# Mutating a nanobody against ribosomal silencing factor RsfS

The binder covers a surface of Bacteroidota RsfS made up of a helix near the N-terminus, the C-terminal strand and a neighbouring patch of sheet. It is a nanobody of 126 residues, numbered sequentially rather than by an antibody scheme. All structures and binding effects here are computed, not measured.

Target sequence: MTKKTVSTDTLLSAILHELSQIKARDIVLMDLRGIESAVCSYFVVCTGNSSTHVHSIAGQVEKQVSRTTGERPWHVEGADNAQWVLMDYADIVVHVFQEATRQFYDLESLWGDAKITRIEEEA

Starting binder: EVQLVESGGGLVQPGGSLRLSCAASGRTSSISNMAWFRQAPGQEREFVAGILLSLGLTLYADSVRGRFTNSRDNSKNTLYLQMNSLRAEDTAVYYCAASVGNDNTGGYLLQGYPYWGQGTLVTVSS

At the start, the binder's CDR2 and adjoining framework run alongside target residues I116 to E122, held by backbone hydrogen bonds. CDR3 reaches target L12, L29 and R33.

## Step 1: G107S

Under G107S, the predicted affinity moves upward. The CDR3 glycine only grazes target D9, and the serine makes no consistent contact in this model, so contacts do not explain the gain. Serine may help by restricting the loop's flexibility. The mutation is kept.

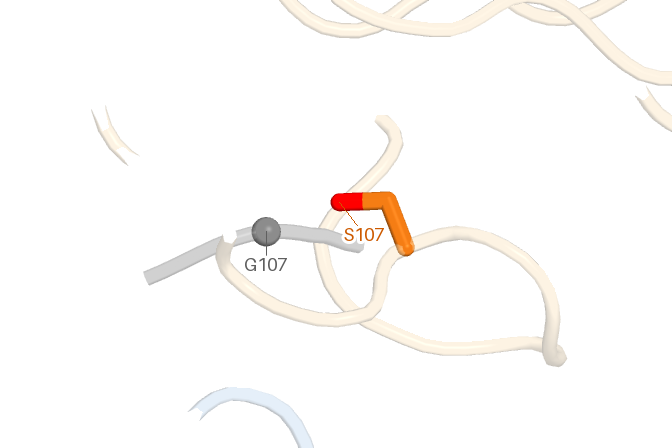
G107S with the old binder overlaid on the new pose, in the close-up colours of gray for old, orange for new and blue for target residues, none of which is near enough to appear here. These views use one predicted model apiece and draw its polar contacts as dashes; the discussion ignores those that don't recur across predictions.

## Step 2: T58I

For T58I, the computed consequence is a gain in binding. This CDR2 position keeps its backbone hydrogen bond to target E120, while its packing moves from E120 to E122. Binder L57 loses contact with target S20. Isoleucine suits an extended strand and can cover the nonpolar stem of a glutamate, which may explain the gain. It joins G107S in the best design so far.

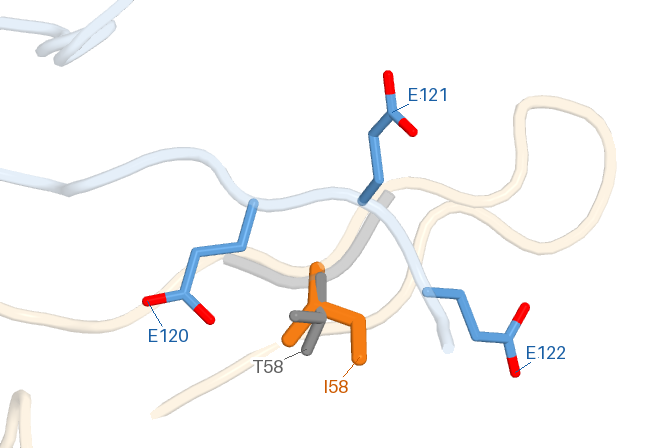
T58I with target E120, E121 and E122.

## Step 3: L59F

The predicted verdict on L59F is reduced binding. The CDR2 leucine rests against target T117 and I119. Phenylalanine keeps both contacts and also reaches target L16, while binder L55 loses target S13. Despite its longer reach, the rigid ring may fit less comfortably between helix and strand. Leucine stays.

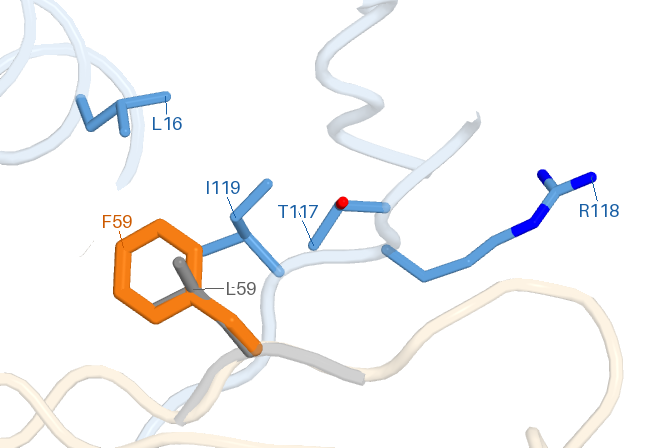
L59F with target L16, T117, R118 and I119.

## Step 4: S54N and L55E

Should the binder carry S54N and L55E, its affinity is expected to rise. In CDR2, neither residue at 54 holds a contact with the target. At 55, leucine lies against target S13 and H17, and glutamate against H17 alone. A polar side chain may suit this polar part of the helix, but the mutations arrive together and neither can take the credit. Both are carried forward.

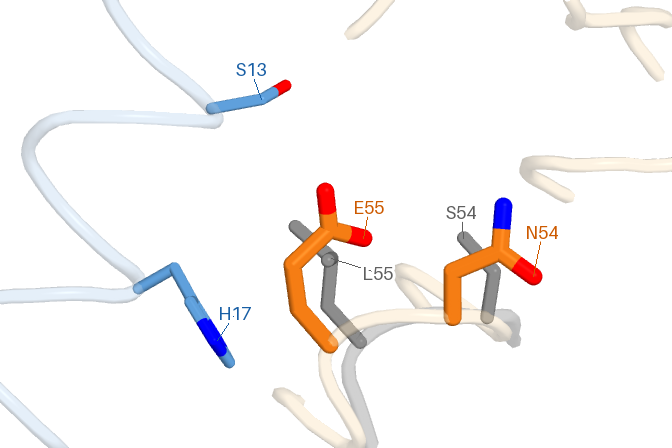
S54N and L55E with target S13 and H17.

## Step 5: P114G

In silico, the affinity of the P114G variant declines relative to the best design so far. Neither residue at this CDR3 position engages the target. However, binder S107 loses the hydrogen bond to target S13 that it has by now acquired, and binder L109 stops packing against target D9. Proline probably helps hold the loop in shape, and it is retained.

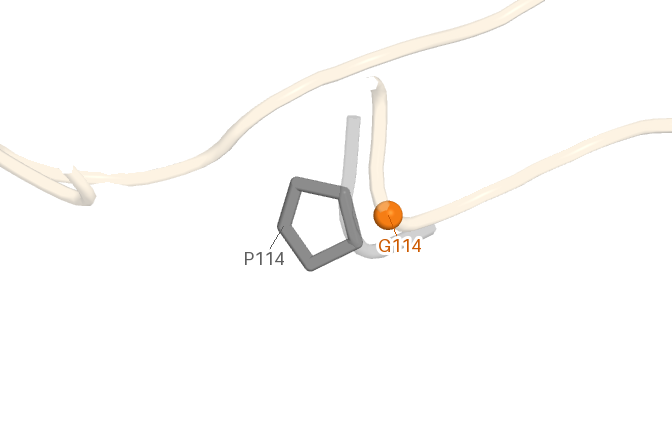
P114G, with no target residue near enough to be drawn.

## Step 6: L110D

Under L110D, the modelled affinity barely moves. This CDR3 position trades hydrophobic contact with target L29 for a salt bridge to target R33. Binder L109 takes over L29 and binder Y108 meets target L12, while the S107 bond to target S13 and the L109 contacts with target D9 disappear. Gains and losses seem to cancel, and the mutation is not adopted.

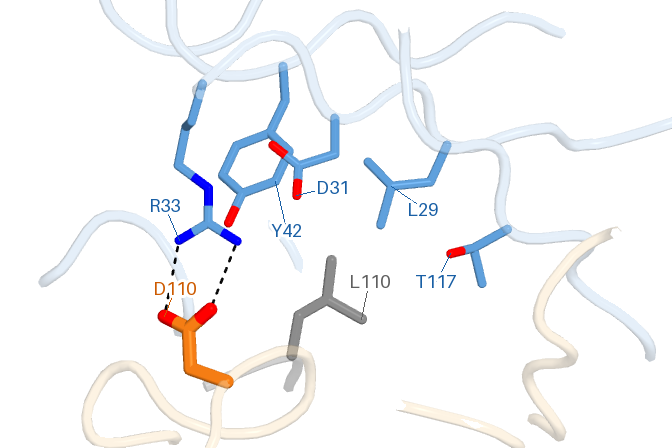
L110D with target L29, D31, R33, Y42 and T117.

## Step 7: L52Q

L52Q brings a large predicted loss in complex formation. The CDR2 leucine only brushes target S13, and glutamine has no lasting contact. Binder L57 leaves target L16, and binder S107 and L109 lose their hydrogen bonds to target S13 and D9. New contacts from binder E55 and Y108 do not compensate. Since both loops are affected, L52 may be a hydrophobic support within the binder. It stays.

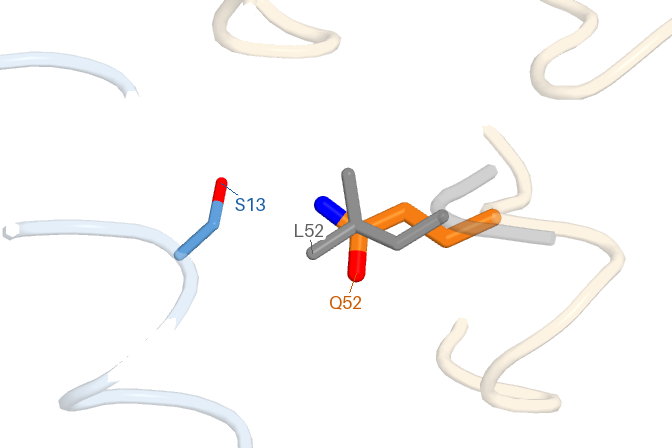
L52Q with target S13.

## Step 8: G56R

The computed verdict on G56R is essentially unchanged binding. This CDR2 position keeps its backbone hydrogen bond to target E122, and arginine adds a salt bridge to the same residue. An ion pair near a flexible chain end may barely repay the cost of shedding water. Glycine remains.

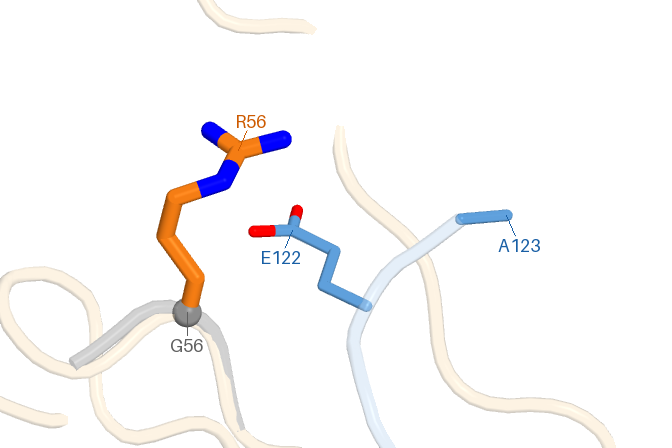
G56R with target E122 and A123.

## Step 9: G106W and Q111W

Should the binder carry G106W and Q111W, its predicted affinity falls steeply. In CDR3, the backbone hydrogen bond from 106 to target T10 gives way to a glancing contact with D9, and 111 loses its hydrogen bond to target R33. The pose shifts, separating binder E55 from target H17 and breaking the S107 and L109 bonds to the target helix. The rings may be too bulky, though their effects cannot be separated. Both are discarded.

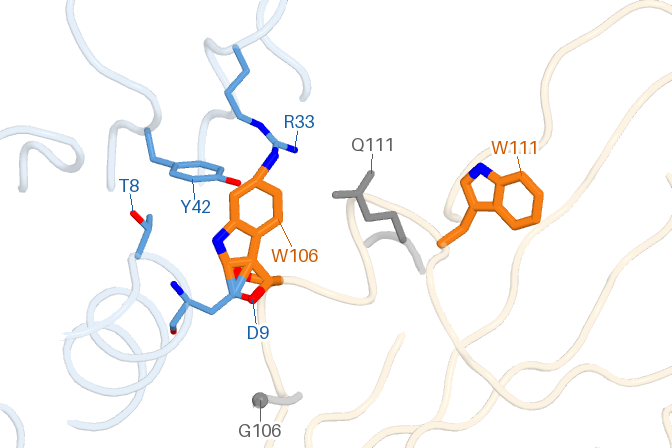
G106W and Q111W with target T8, D9, R33 and Y42, the old binder overlaid on the new pose.

## Step 10: L109D

In silico, L109D lowers affinity relative to the best design so far. This CDR3 leucine lies against target D9 and L12, and its backbone hydrogen-bonds to D9. Aspartate loses all of this and sets a negative charge beside D9, where it is probably repelled. Binder S107 and Q111 also lose their bonds to target S13 and R33. Leucine is kept.

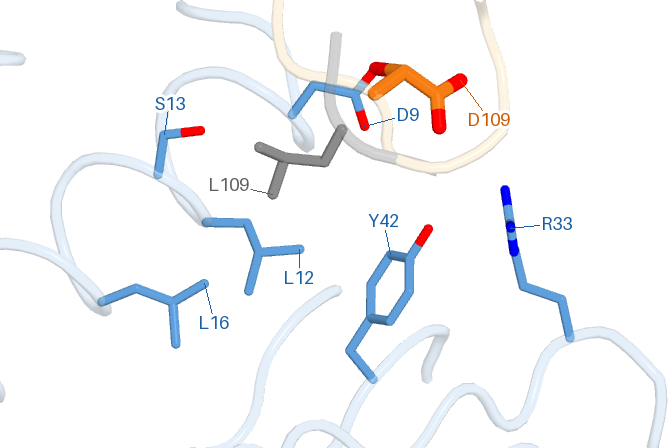
L109D with target D9, L12, S13, L16, R33 and Y42.

## Step 11: L53I and N104E

Under L53I and N104E, the predicted affinity stays about level. Position 53 in CDR2 has no persistent target contact with either side chain. In CDR3, glutamate at 104 gives up the asparagine's faint contacts with target K4 and V6 and forms no salt bridge to the lysine. Both positions appear peripheral, and neither mutation is kept.

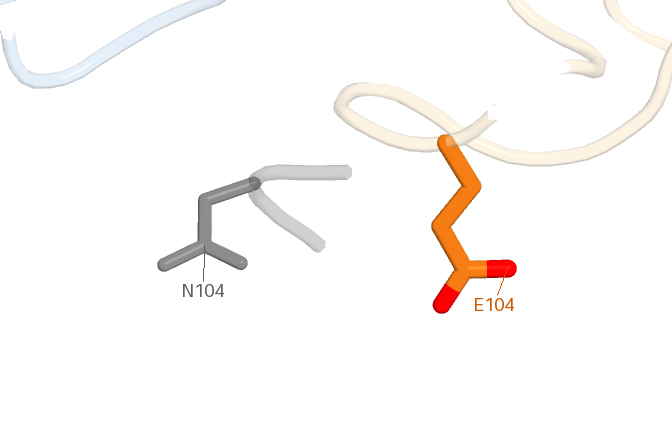
N104E with the old binder overlaid on the new pose and no target residue near enough to be drawn.

## Step 12: N104E and L110D

Pairing N104E with L110D makes no real difference to computed binding. Binder E104 again holds no contact, and D110 again swaps target L29 for a salt bridge with R33. The pose shifts: binder S107 and Y108 take over target D9 from L109, and S107 lets go of target S13. This looks like another even trade, and the best design so far stands.

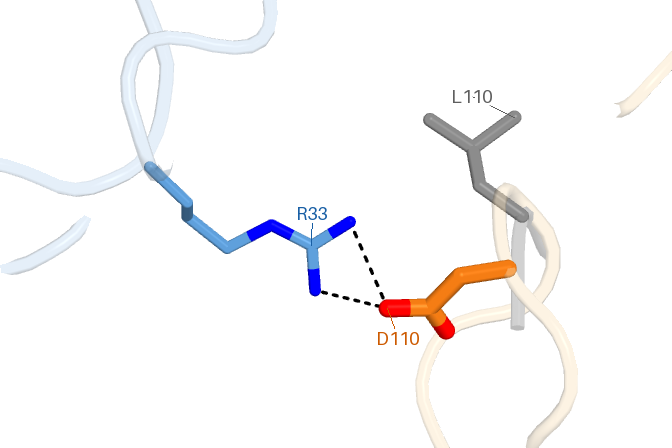
L110D with target R33, the old binder overlaid on the new pose.

## Step 13: Y108I and P114G

The predicted verdict on Y108I with P114G is weaker binding. In CDR3, isoleucine reaches target L12, whereas tyrosine only skims D9. Position 114 stays clear of the target. Binder L109 moves from target D9 to L29 and D31, and the S107 bond to target S13 is lost. P114G is unfavorable alone, so Y108I need not be to blame, but it offers no rescue. Both are dropped.

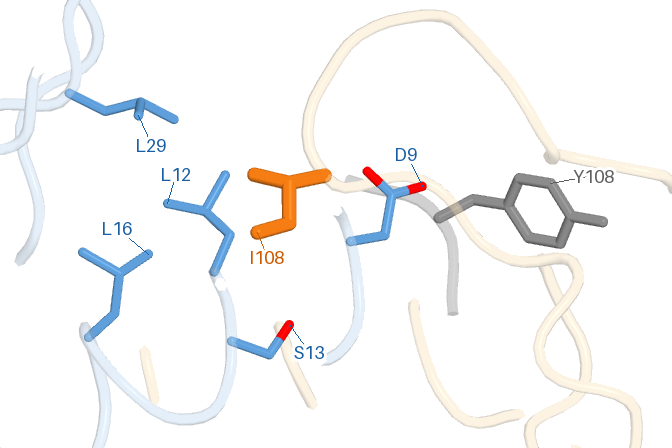
Y108I with target D9, L12, S13, L16 and L29, the old binder overlaid on the new pose.

## Step 14: L57K

Should the binder carry L57K, its affinity is expected to fall sharply. The CDR2 leucine nestles against target L16, I119 and E121. Lysine exchanges L16 for S20 and forms a salt bridge with E121. Other contacts appear, including a salt bridge from binder R65 to target E120, but binder L109 loses target L12 and its bond to D9, and Q111 loses target R33. The new ion pairs apparently cannot replace hydrophobic burial. Leucine stays.

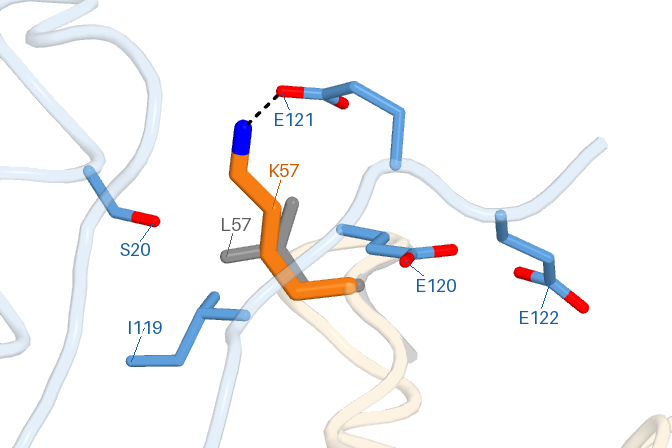
L57K with target S20, I119, E120, E121 and E122, the old binder overlaid on the new pose.

## Step 15: L110S

In silico, affinity declines with L110S. Serine gives up target L29 and only just reaches R33. As with L110D, binder L109 moves from target D9 to L29 and S107 loses target S13, although here S107 gains a backbone bond to D9. Serine lacks the aspartate's salt bridge, which may be why the loss goes uncompensated. The mutation is not kept.

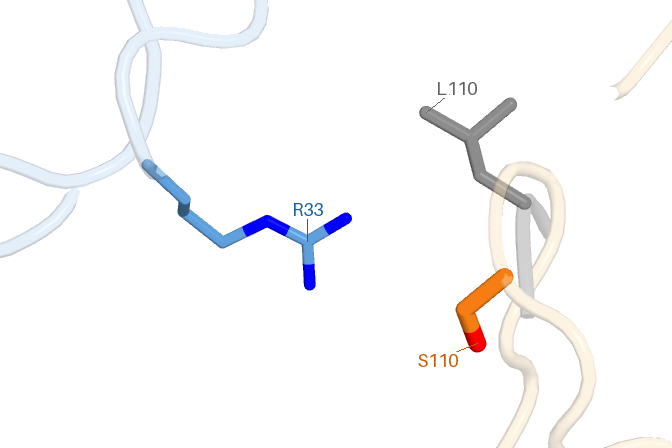
L110S with target R33, the old binder overlaid on the new pose.

## The final design

The best design overall comes from step 4 and carries S54N, L55E, T58I and G107S. Its predicted binding is far better than that of the starting binder, and its interface is modelled with confidence.

Final binder: EVQLVESGGGLVQPGGSLRLSCAASGRTSSISNMAWFRQAPGQEREFVAGILLNEGLILYADSVRGRFTNSRDNSKNTLYLQMNSLRAEDTAVYYCAASVGNDNTGSYLLQGYPYWGQGTLVTVSS

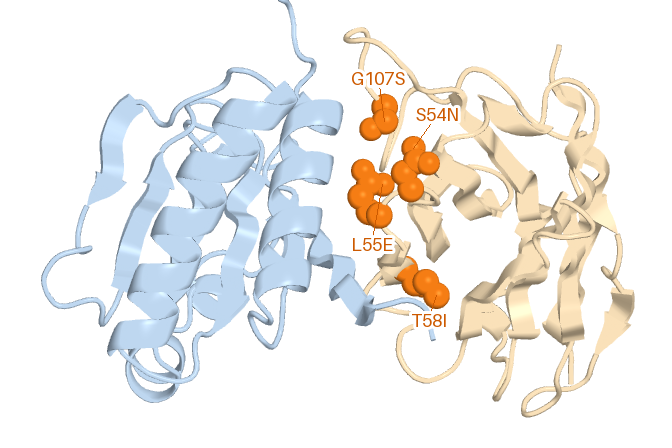
The final complex, with the target pale blue, the binder pale orange and the side chains that differ from the start as orange spheres.

## What this target wants

The predictions favor a binder that pairs its backbone with the target's C-terminal stretch, through binder G56, I58, Y60 and D62 against target E122, E120, R118 and I116. Salt bridges from binder D62 and R72 to target R118 and E122 accompany this pairing, though neither is tested by mutation. Isoleucine is preferred to threonine at binder 58. Leucines suit 57 and 59, over the hydrophobic patch around target L16 and I119, and 52, which probably acts as a support. Binder E55, beside target H17, is favored together with N54.

In CDR3, the models favor small residues at 106 and 107, with S107 bonding to target T10 and S13, and leucine at 109 against target D9 and L12. Binder Q111 bonds to target R33, and P114 appears to brace the loop. Position 110 accepts either leucine for target L29 or aspartate for R33, while serine does less well.

The predictions argue against charge at binder 57, an acid at 109, glutamine at 52, phenylalanine at 59, glycine at 114 and paired tryptophans at 106 and 111. An added salt bridge, whether from 56, 57 or 110, brings no predicted gain.